A phenylalanine on one strand of the target, with isoleucines nearby, offers a hydrophobic surface in a site that also holds polar and charged side chains. The target is the [ribosomal protein bS18]-alanine N-acetyltransferase of Actinomycetota, and its partner is a 66-residue minibinder. Every structure and binding effect described here is predicted by computation, not measured.

Target sequence: MIKNISVCNLKMAKELEEIENEIFTTAWPSETIKQKINNKEFKYWVYKKNDKLVAYLGVQFINDFIEILGIGVIKEYRKNGIAGELMNELLDFFNKSSYLKIILEVRESNDTAKNLYTKLGFNKISKRKNYYKNEDADIYLKEKVYV

Starting binder: MEVFRHDRKTATLRLVTDEAELEALKQQLIHVIEDESKVKQVIFPDDANFVLVSYKDGSVEVLILN

Computed backbone of the complex, before any changes:
């Protein structure tokens, strides 16, 4: 079976900018993405279908913490478990790493995403008022289980 | 204990060295950090009601400010 998920490399930064703009109408510029990946500050997983980039998951490394920058699936491919597959790749990386916690922000109204995070062992810890235009963000935390 | 601000627009950390700024940030920690001497560093993300704390023993916490 051919795996559809890979880690984004420097050659893919332009495609990543394009898909972020398609999903959210805003994106990190491709040159910023290249710079941050090269400096080991950002990491992206991408999902391809028929050689087309259709989804991504991006993170930033902050000392001993991972912060999710964003996760997006283009409309045509939603509700096919792709976000869950991307999250599983992140969790595999996290479990093999020395990072201790993953934090994320999600729209208060995004029940589908919040349900996914809860099933993956994230817990709601706080809220940021009006973090999104006219909507609060819920803050979720995943902790590593160890000795 | 080192104190940082995390600028979300540039995804960068800034070490806080101004004494007045440092004191103001430390005041926010009084009720959430019991023993400052155990703390290696604290990160204040811009526009957040929480801080990221790393301890000298290698443990970490996310502490809610309010």
């Amino acid at each position: 079976m051919i795996k559809n998920i890979s880690v984004c490399n420097l050659k893919m930064a332009k495609e990543l900018e394009e898909i972020e703009n398609e999903i959210f109408t805003t994106a990190w510029p491709s040159e910023t993405i290249k710079q941050k990946i090269n400096n080991k500050e950002f990491k992206y997983w991408v999902y391809k279908k028929n050689d087309k980039l259709v989804a991504y998951l991006g993170v930033q490394f902050i000392n001993d913490f991972i912060e999710i920058l964003g996760i997006g699936v283009i409309k045509e491919y939603r509700k096919n478990g792709i976000a869950g597959e991307l999250m599983n790749e992140l969790l595999d990386f996290f479990n093999k790493s020395s990072y201790l916690k993953i934090i994320l922000e999600v729209r208060e109204s995004n029940d589908t995403a919040k349900n996914l995070y809860t099933k993956l062992g994230f817990n709601k810890i706080s809220k940021r008022k009006n973090y999104y235009k006219n909507e609060d963000a819920d803050i979720y935390l995943k902790e590593k289980v160890y000795v | 204990m080192e104190v940082f601000r995390h600028d979300r627009k540039t995804a960068t950390l800034r070490l806080v060295t101004d004494e007045a700024e440092l004191e103001a940030l430390k005041q926010q920690l009084i009720h959430v950090i019991e023993d400052e001497s155990k703390v290696k560093q604290v990160i204040f993300p811009d526009d957040a009601n929480f801080v990221l704390v790393s301890y000298k023993d290698g443990s970490v916490e996310v502490l809610i400010l309010n």

That phenylalanine, target F65, initially meets binder L52 and V60. Elsewhere, binder A11 rests against target W28 and F42, and a binder loop runs past target R128. Mutations always refer to the binder. Each variant is made from the baseline, the best design so far, and compared with it.

## Variant 1: I64H

Computed binding goes down with I64H. The isoleucine, on strand 5, only grazes target I125 and S126, yet with histidine the binder cannot be placed reliably. Such light contacts do not readily explain the loss.

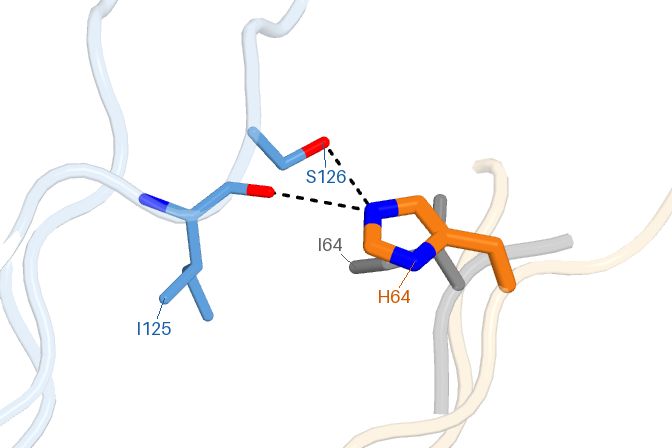
I64H near target I125 and S126, with the old side chain gray, the new one orange and target residues blue. Here and below, any dashes link polar atoms that lie close in one sampled model; the description keeps to bonds found in a majority of the models.

## Variant 2: T10Y

T10Y leaves predicted affinity about the same and is not kept. This loop position goes from brushing target K36 to making a backbone hydrogen bond with it, while binder R8 stops packing against target Y131. The two changes may offset each other.

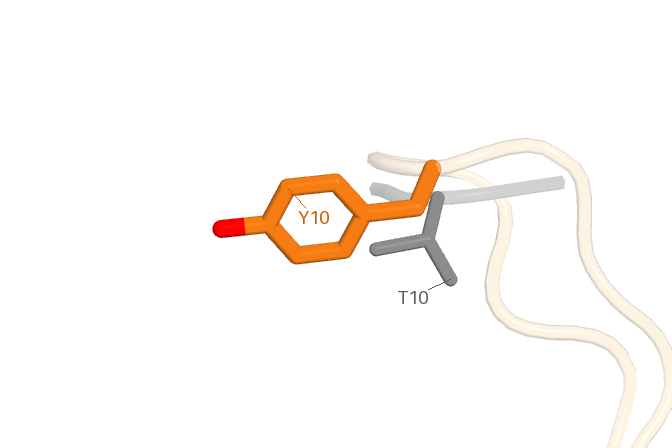
T10Y, with no target residue close enough to be drawn.

## Variant 3: Q41R+L52F

With Q41R+L52F, computed binding hardly moves, and the baseline stands. On strand 3, arginine hydrogen-bonds to target N63 as glutamine does. On strand 4, phenylalanine extends the leucine's contact with target F65 to I62 and I103. Binder S54 gains a hydrogen bond to target N63, and binder R8 loses its packing on target Y131. Broader contact brings no net advantage here.

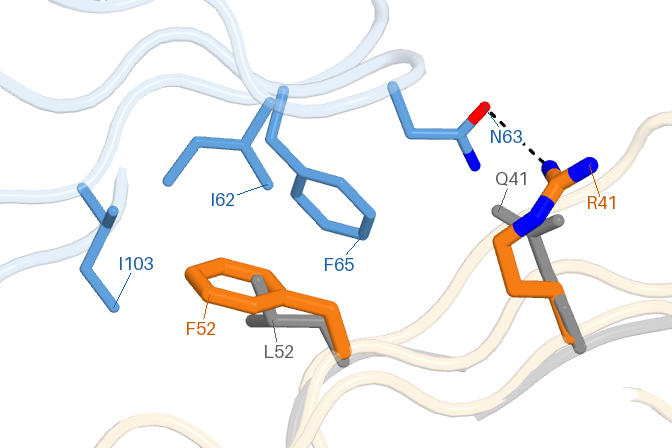
Q41R+L52F with target I62, N63, F65 and I103.

## Variant 4: V60A

V60A is predicted to boost binding and becomes the baseline. The strand 5 valine lies against target D64, F65, L100 and K101. Alanine still touches F65 and L100 and adds a backbone hydrogen bond to K101, suggesting that a smaller side chain lets the main chain approach. The gain comes although binder R8 loses its packing on target Y131, and binder D46 its backbone bond to target R128.

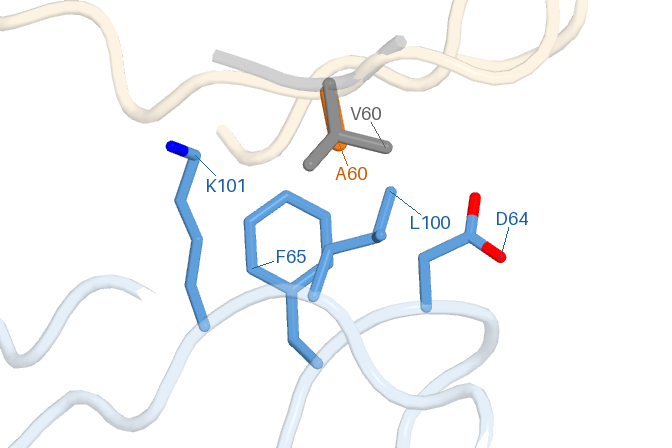
V60A with target D64, F65, L100 and K101.

## Variant 5: T10K+L52F+E61K

Predicted affinity decreases with T10K+L52F+E61K. The loop lysine skims target W28 as well as K36, and the phenylalanine adds target I103 to its F65 contact. On strand 5, lysine touches target F65 and K101 as lightly as glutamate does. Placing a positive charge near K101 may be costly, but that mutation is not tested alone.

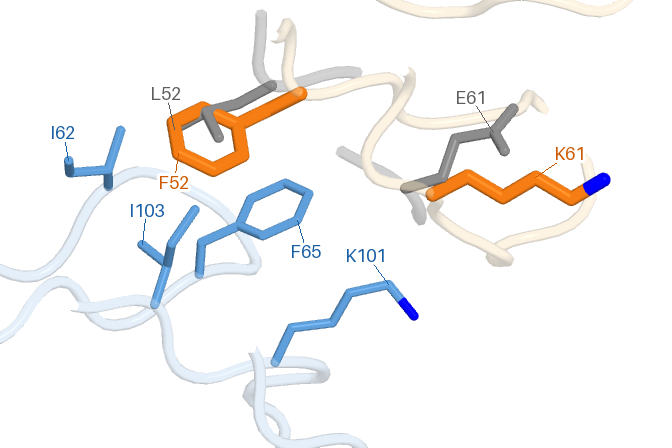
L52F+E61K with target I62, F65, K101 and I103.

## Variant 6: D47A+F50W+L52K

D47A+F50W+L52K is predicted to diminish binding. The loop alanine preserves the backbone bond to target R128, and the strand 4 tryptophan preserves packing against target I103 and I139. Lysine stays on target F65 and adds a salt bridge to E67, while binder I43 loses contact with target I62. The ion pair may not repay the cost of bringing a charge onto a hydrophobic surface.

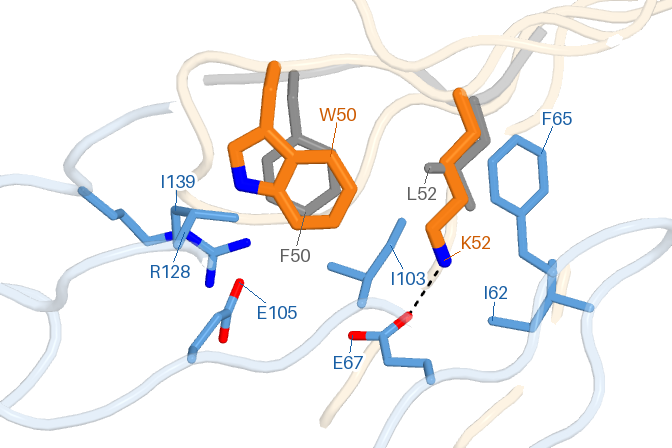
F50W+L52K with target F65, E67, I103 and I139.

## Variant 7: D47Q+A48W+V62M

Computed binding goes down sharply with D47Q+A48W+V62M. In the baseline, binder D47 and A48 lie by target R128, and V62 on strand 5 nestles against target F65, I103 and I125. The variant has no dependable modelled position. All three replacements are larger, so crowding is plausible.

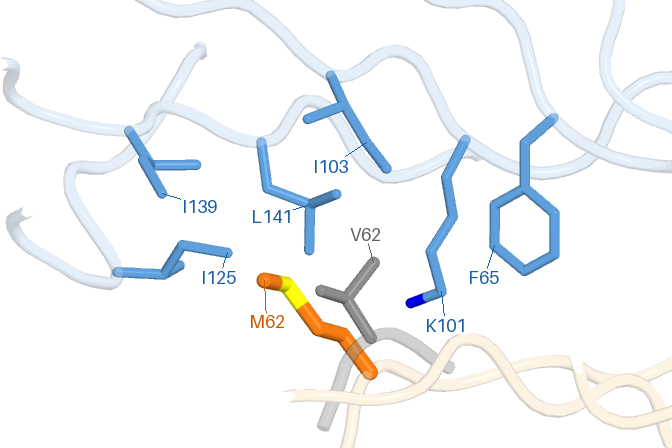
V62M with target F65, I103, I125 and L141.

## Variant 8: V62W

V62W alone causes a large decrease in predicted affinity, and again the complex cannot be modelled with confidence. The space among target F65, I103 and I125 probably fits a compact valine but not an indole ring.

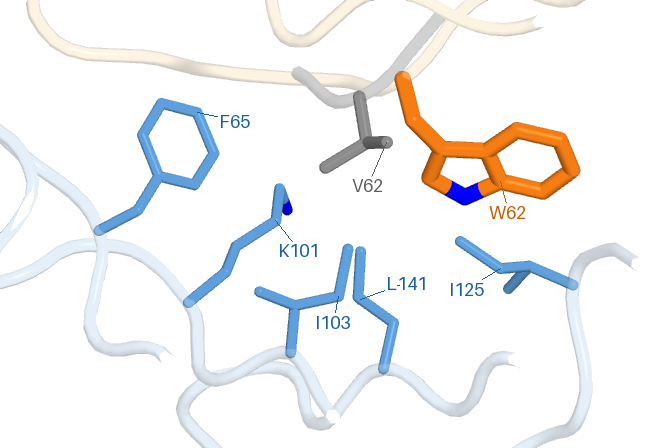
V62W with target F65, I103, I125 and L141.

## Variant 9: H6S+R8Y+V53M

H6S+R8Y+V53M is predicted to diminish binding greatly. In the baseline, H6 on strand 1 hydrogen-bonds to target Q60 and leans on I62. Binder R8, although close to the like charge of target R128, forms salt bridges with target E67 and E105 and a hydrogen bond to Y131. Binder V53 merely grazes target F65. No trustworthy arrangement emerges for the variant, perhaps because those polar anchors are removed.

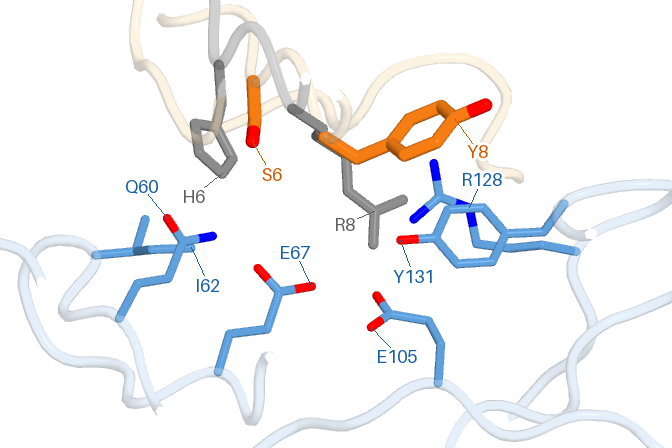
H6S+R8Y with target Q60, I62, E67, E105, R128 and Y131.

## Variant 10: Q41S+I43V

Computed binding goes up with Q41S+I43V, and both join V60A in the baseline. Serine retains the hydrogen bond to target N63, while valine keeps the isoleucine's packing on target I62 but not on N63. Binder R8 again rests on target Y131, and binder V62 and I64 lose packing on target I103 and S126, respectively. Shorter side chains may seat strand 3 better, though neither mutation can be credited alone.

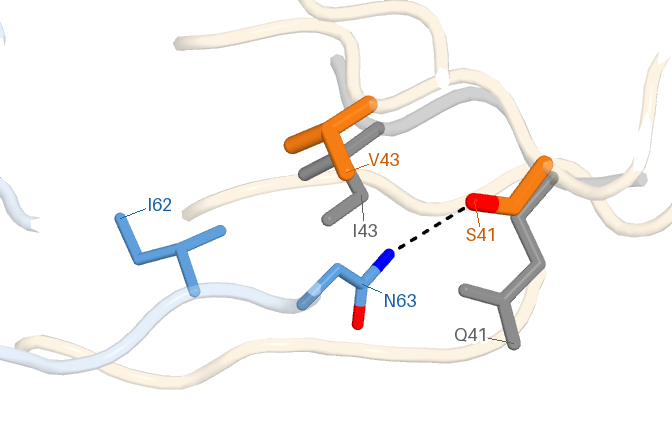
Q41S+I43V with target I62 and N63.

## Variant 11: L13M+K40A+L52K

Predicted affinity decreases steeply with L13M+K40A+L52K. On strand 2, methionine takes over the leucine's contact with target I62, and position 40 on strand 3 has no lasting target contact either way. The new lysine touches target F65 and I103 and pairs with E67. As in variant 6, a partly buried charge is a reasonable but unproven suspect.

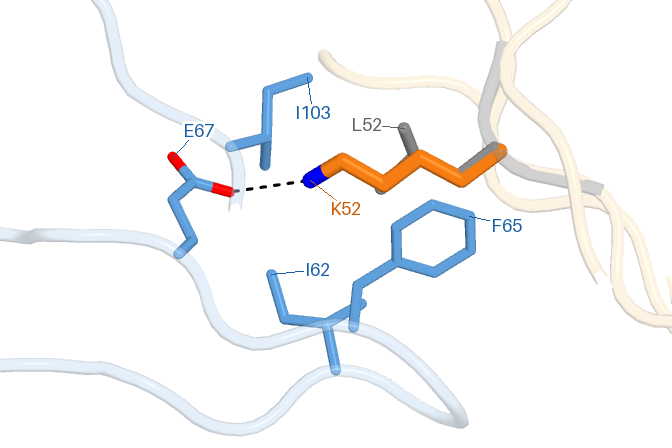
L52K with target I62, F65, E67 and I103.

## Variant 12: L13M+Q27R

L13M+Q27R makes no appreciable difference to computed binding and is set aside. Methionine again meets target I62, and position 27 in the helix makes no consistent contact before or after. L13M thus seems tolerated, which points to the other mutations in variant 11.

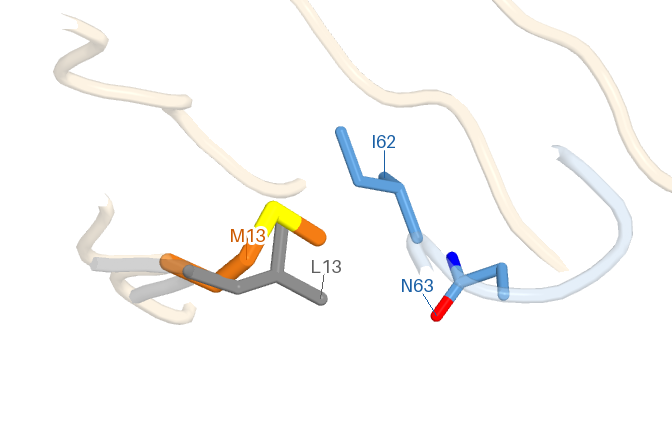
L13M with target I62 and N63.

## Variant 13: D46G

With D46G, predicted affinity decreases. Binder positions 46 and 47 both lose their backbone hydrogen bonds to target R128, while binder P45 gains one. Glycine's flexibility may unsettle the loop: a side chain can matter even where the main chain makes the contact.

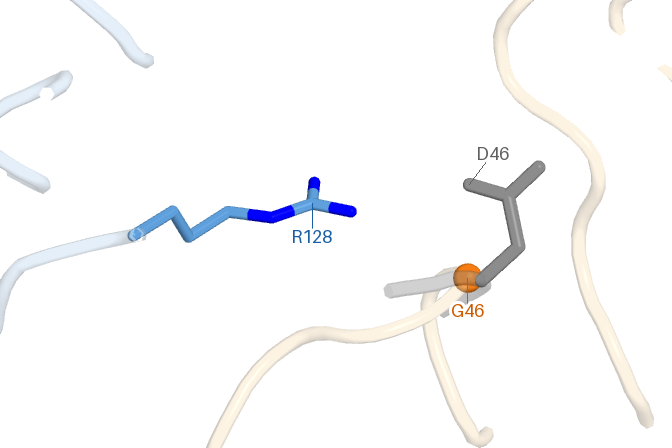
D46G with target R128.

## Variant 14: F4R+A11G+L52F

Computed binding goes down with F4R+A11G+L52F. Position 4 on strand 1 still only brushes target N63. On strand 2, glycine keeps the backbone bonds to target K36 and Q60 but loses the alanine's packing on W28 and F42. Phenylalanine spreads across target I62, F65 and I103, while binder R8 and V62 lose packing on target Y131 and L141, respectively. The missing methyl group may contribute to the decline.

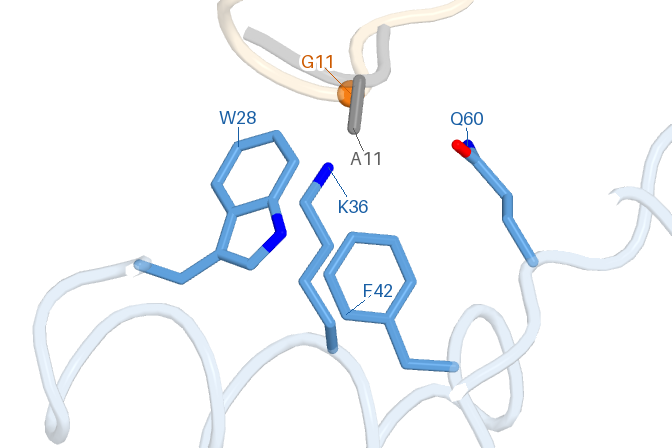
A11G with target W28, K36, F42 and Q60.

## Variant 15: H6F+A48Y

H6F+A48Y is predicted to diminish binding severely. Where the loop alanine scarcely reaches target R128, tyrosine packs against it and hydrogen-bonds to target E67, E105 and Y131. Phenylalanine touches target Q60 and I62 but cannot supply the histidine's hydrogen bond. Binder T10 gains a backbone bond to target K36, but binder A11 and N49 lose their bonds to target Q60 and S126. Binder R8 also stops packing on target Y131, so the tyrosine's contacts may come at the expense of existing ones.

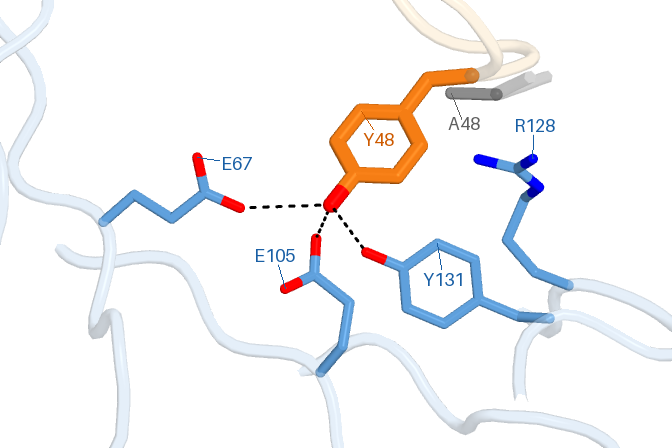
A48Y with target E67, E105, R128 and Y131.

## Variant 16: A48L+V53R

A48L+V53R brings a large decrease in predicted affinity. Leucine settles against target Y131, binder R8 loses its packing there, and binder N49 loses its bond to target S126. The strand 4 arginine, like valine, only skims target F65. The parallel with A48Y suggests that bulk at position 48 disturbs its neighbours.

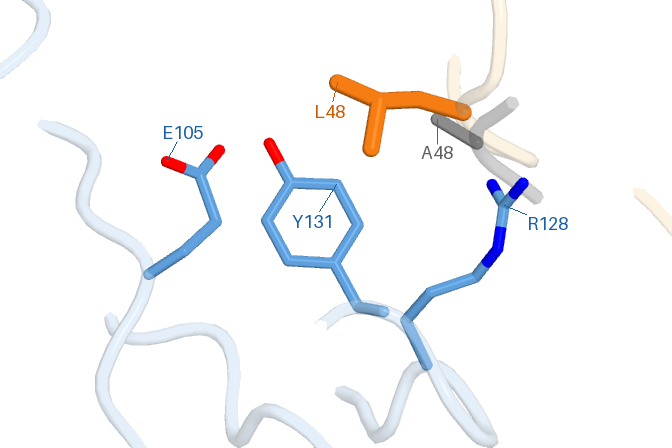
A48L with target E105, R128 and Y131.

## Variant 17: S54E

Computed binding goes far down with S54E. The strand 4 serine hydrogen-bonds to target D64. Glutamate presses against that residue and bonds to its backbone, but brings two negative charges together. Repulsion probably outweighs the added contact.

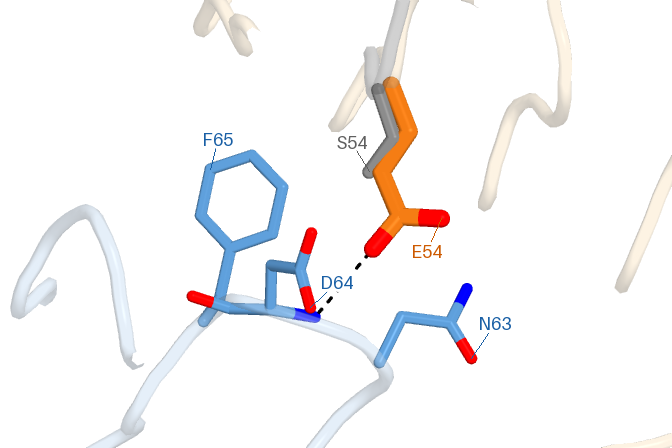
S54E with target N63, D64 and F65.

## Variant 18: R8V+N49D+V62S

Predicted affinity decreases greatly with R8V+N49D+V62S. In the baseline, the arginine rests on target Y131, the asparagine bonds to target S126, and the valine meets target F65, I125 and L141. The variant's placement is uncertain, and any of the three mutations could be responsible.

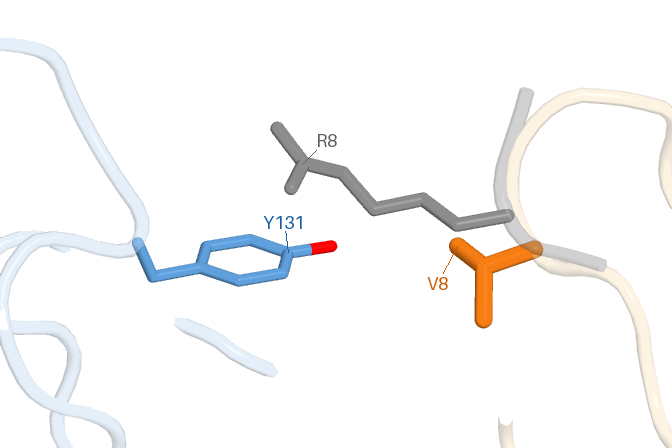
R8V with target Y131.

## Variant 19: L13M+F50Y+S59T

L13M+F50Y+S59T is predicted to boost binding and becomes the baseline. Tyrosine keeps the phenylalanine's packing on target I103 and I139 and adds a hydrogen bond to E105. Methionine stays on target I62, position 59 on strand 5 still just grazes target L100, and binder R8 loses its packing on target Y131. The tyrosine hydroxyl is the likeliest source of the gain, although no variant isolates it.

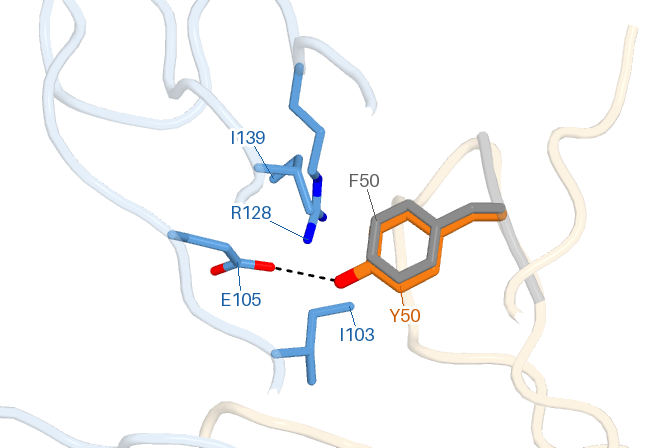
F50Y with target I103, E105, R128 and I139.

## What the target wants

The best design overall carries L13M+Q41S+I43V+F50Y+S59T+V60A. Its predicted binding is far better than that of the starting binder, and its interface is modelled with confidence.

Final binder: MEVFRHDRKTATMRLVTDEAELEALKQQLIHVIEDESKVKSVVFPDDANYVLVSYKDGTAEVLILN

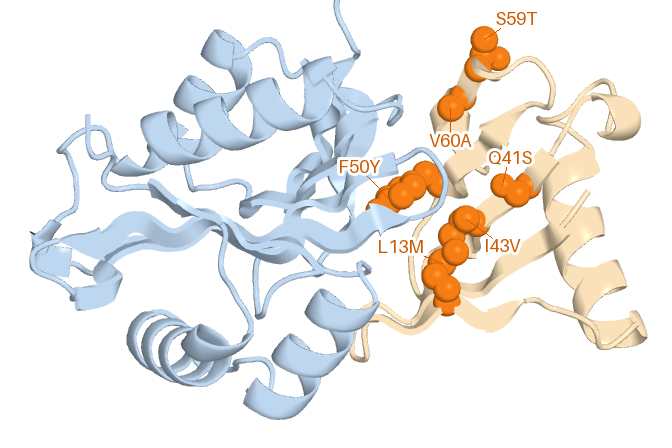
The final complex, with the target pale blue, the binder pale orange and side chains that differ from the start as orange spheres.

Around target F65, the predictions favor modest hydrophobic side chains: binder L52, A60 and V62. Binder A11 supplies a methyl group to target W28 and F42, while binder M13 and V43 cover target I62. At binder position 50, a ring with a hydroxyl suits the boundary between target I103, I139 and E105.

Among polar contacts, the predictions favor keeping binder H6 for target Q60, and binder R8 for target E67, E105 and Y131. Serines at binder positions 41 and 54 serve target N63 and D64, and the backbone of the binder's D46–D47 loop holds target R128.

The single mutations argue against tryptophan at binder position 62, glutamate at 54, glycine at 46 and histidine at 64. Less directly, the combined variants argue against bulk at 48, lysine at 52 and glycine at 11. Overall, the predictions favor small adjustments that preserve packing and hydrogen bonds over much larger side chains that simply touch more of the target.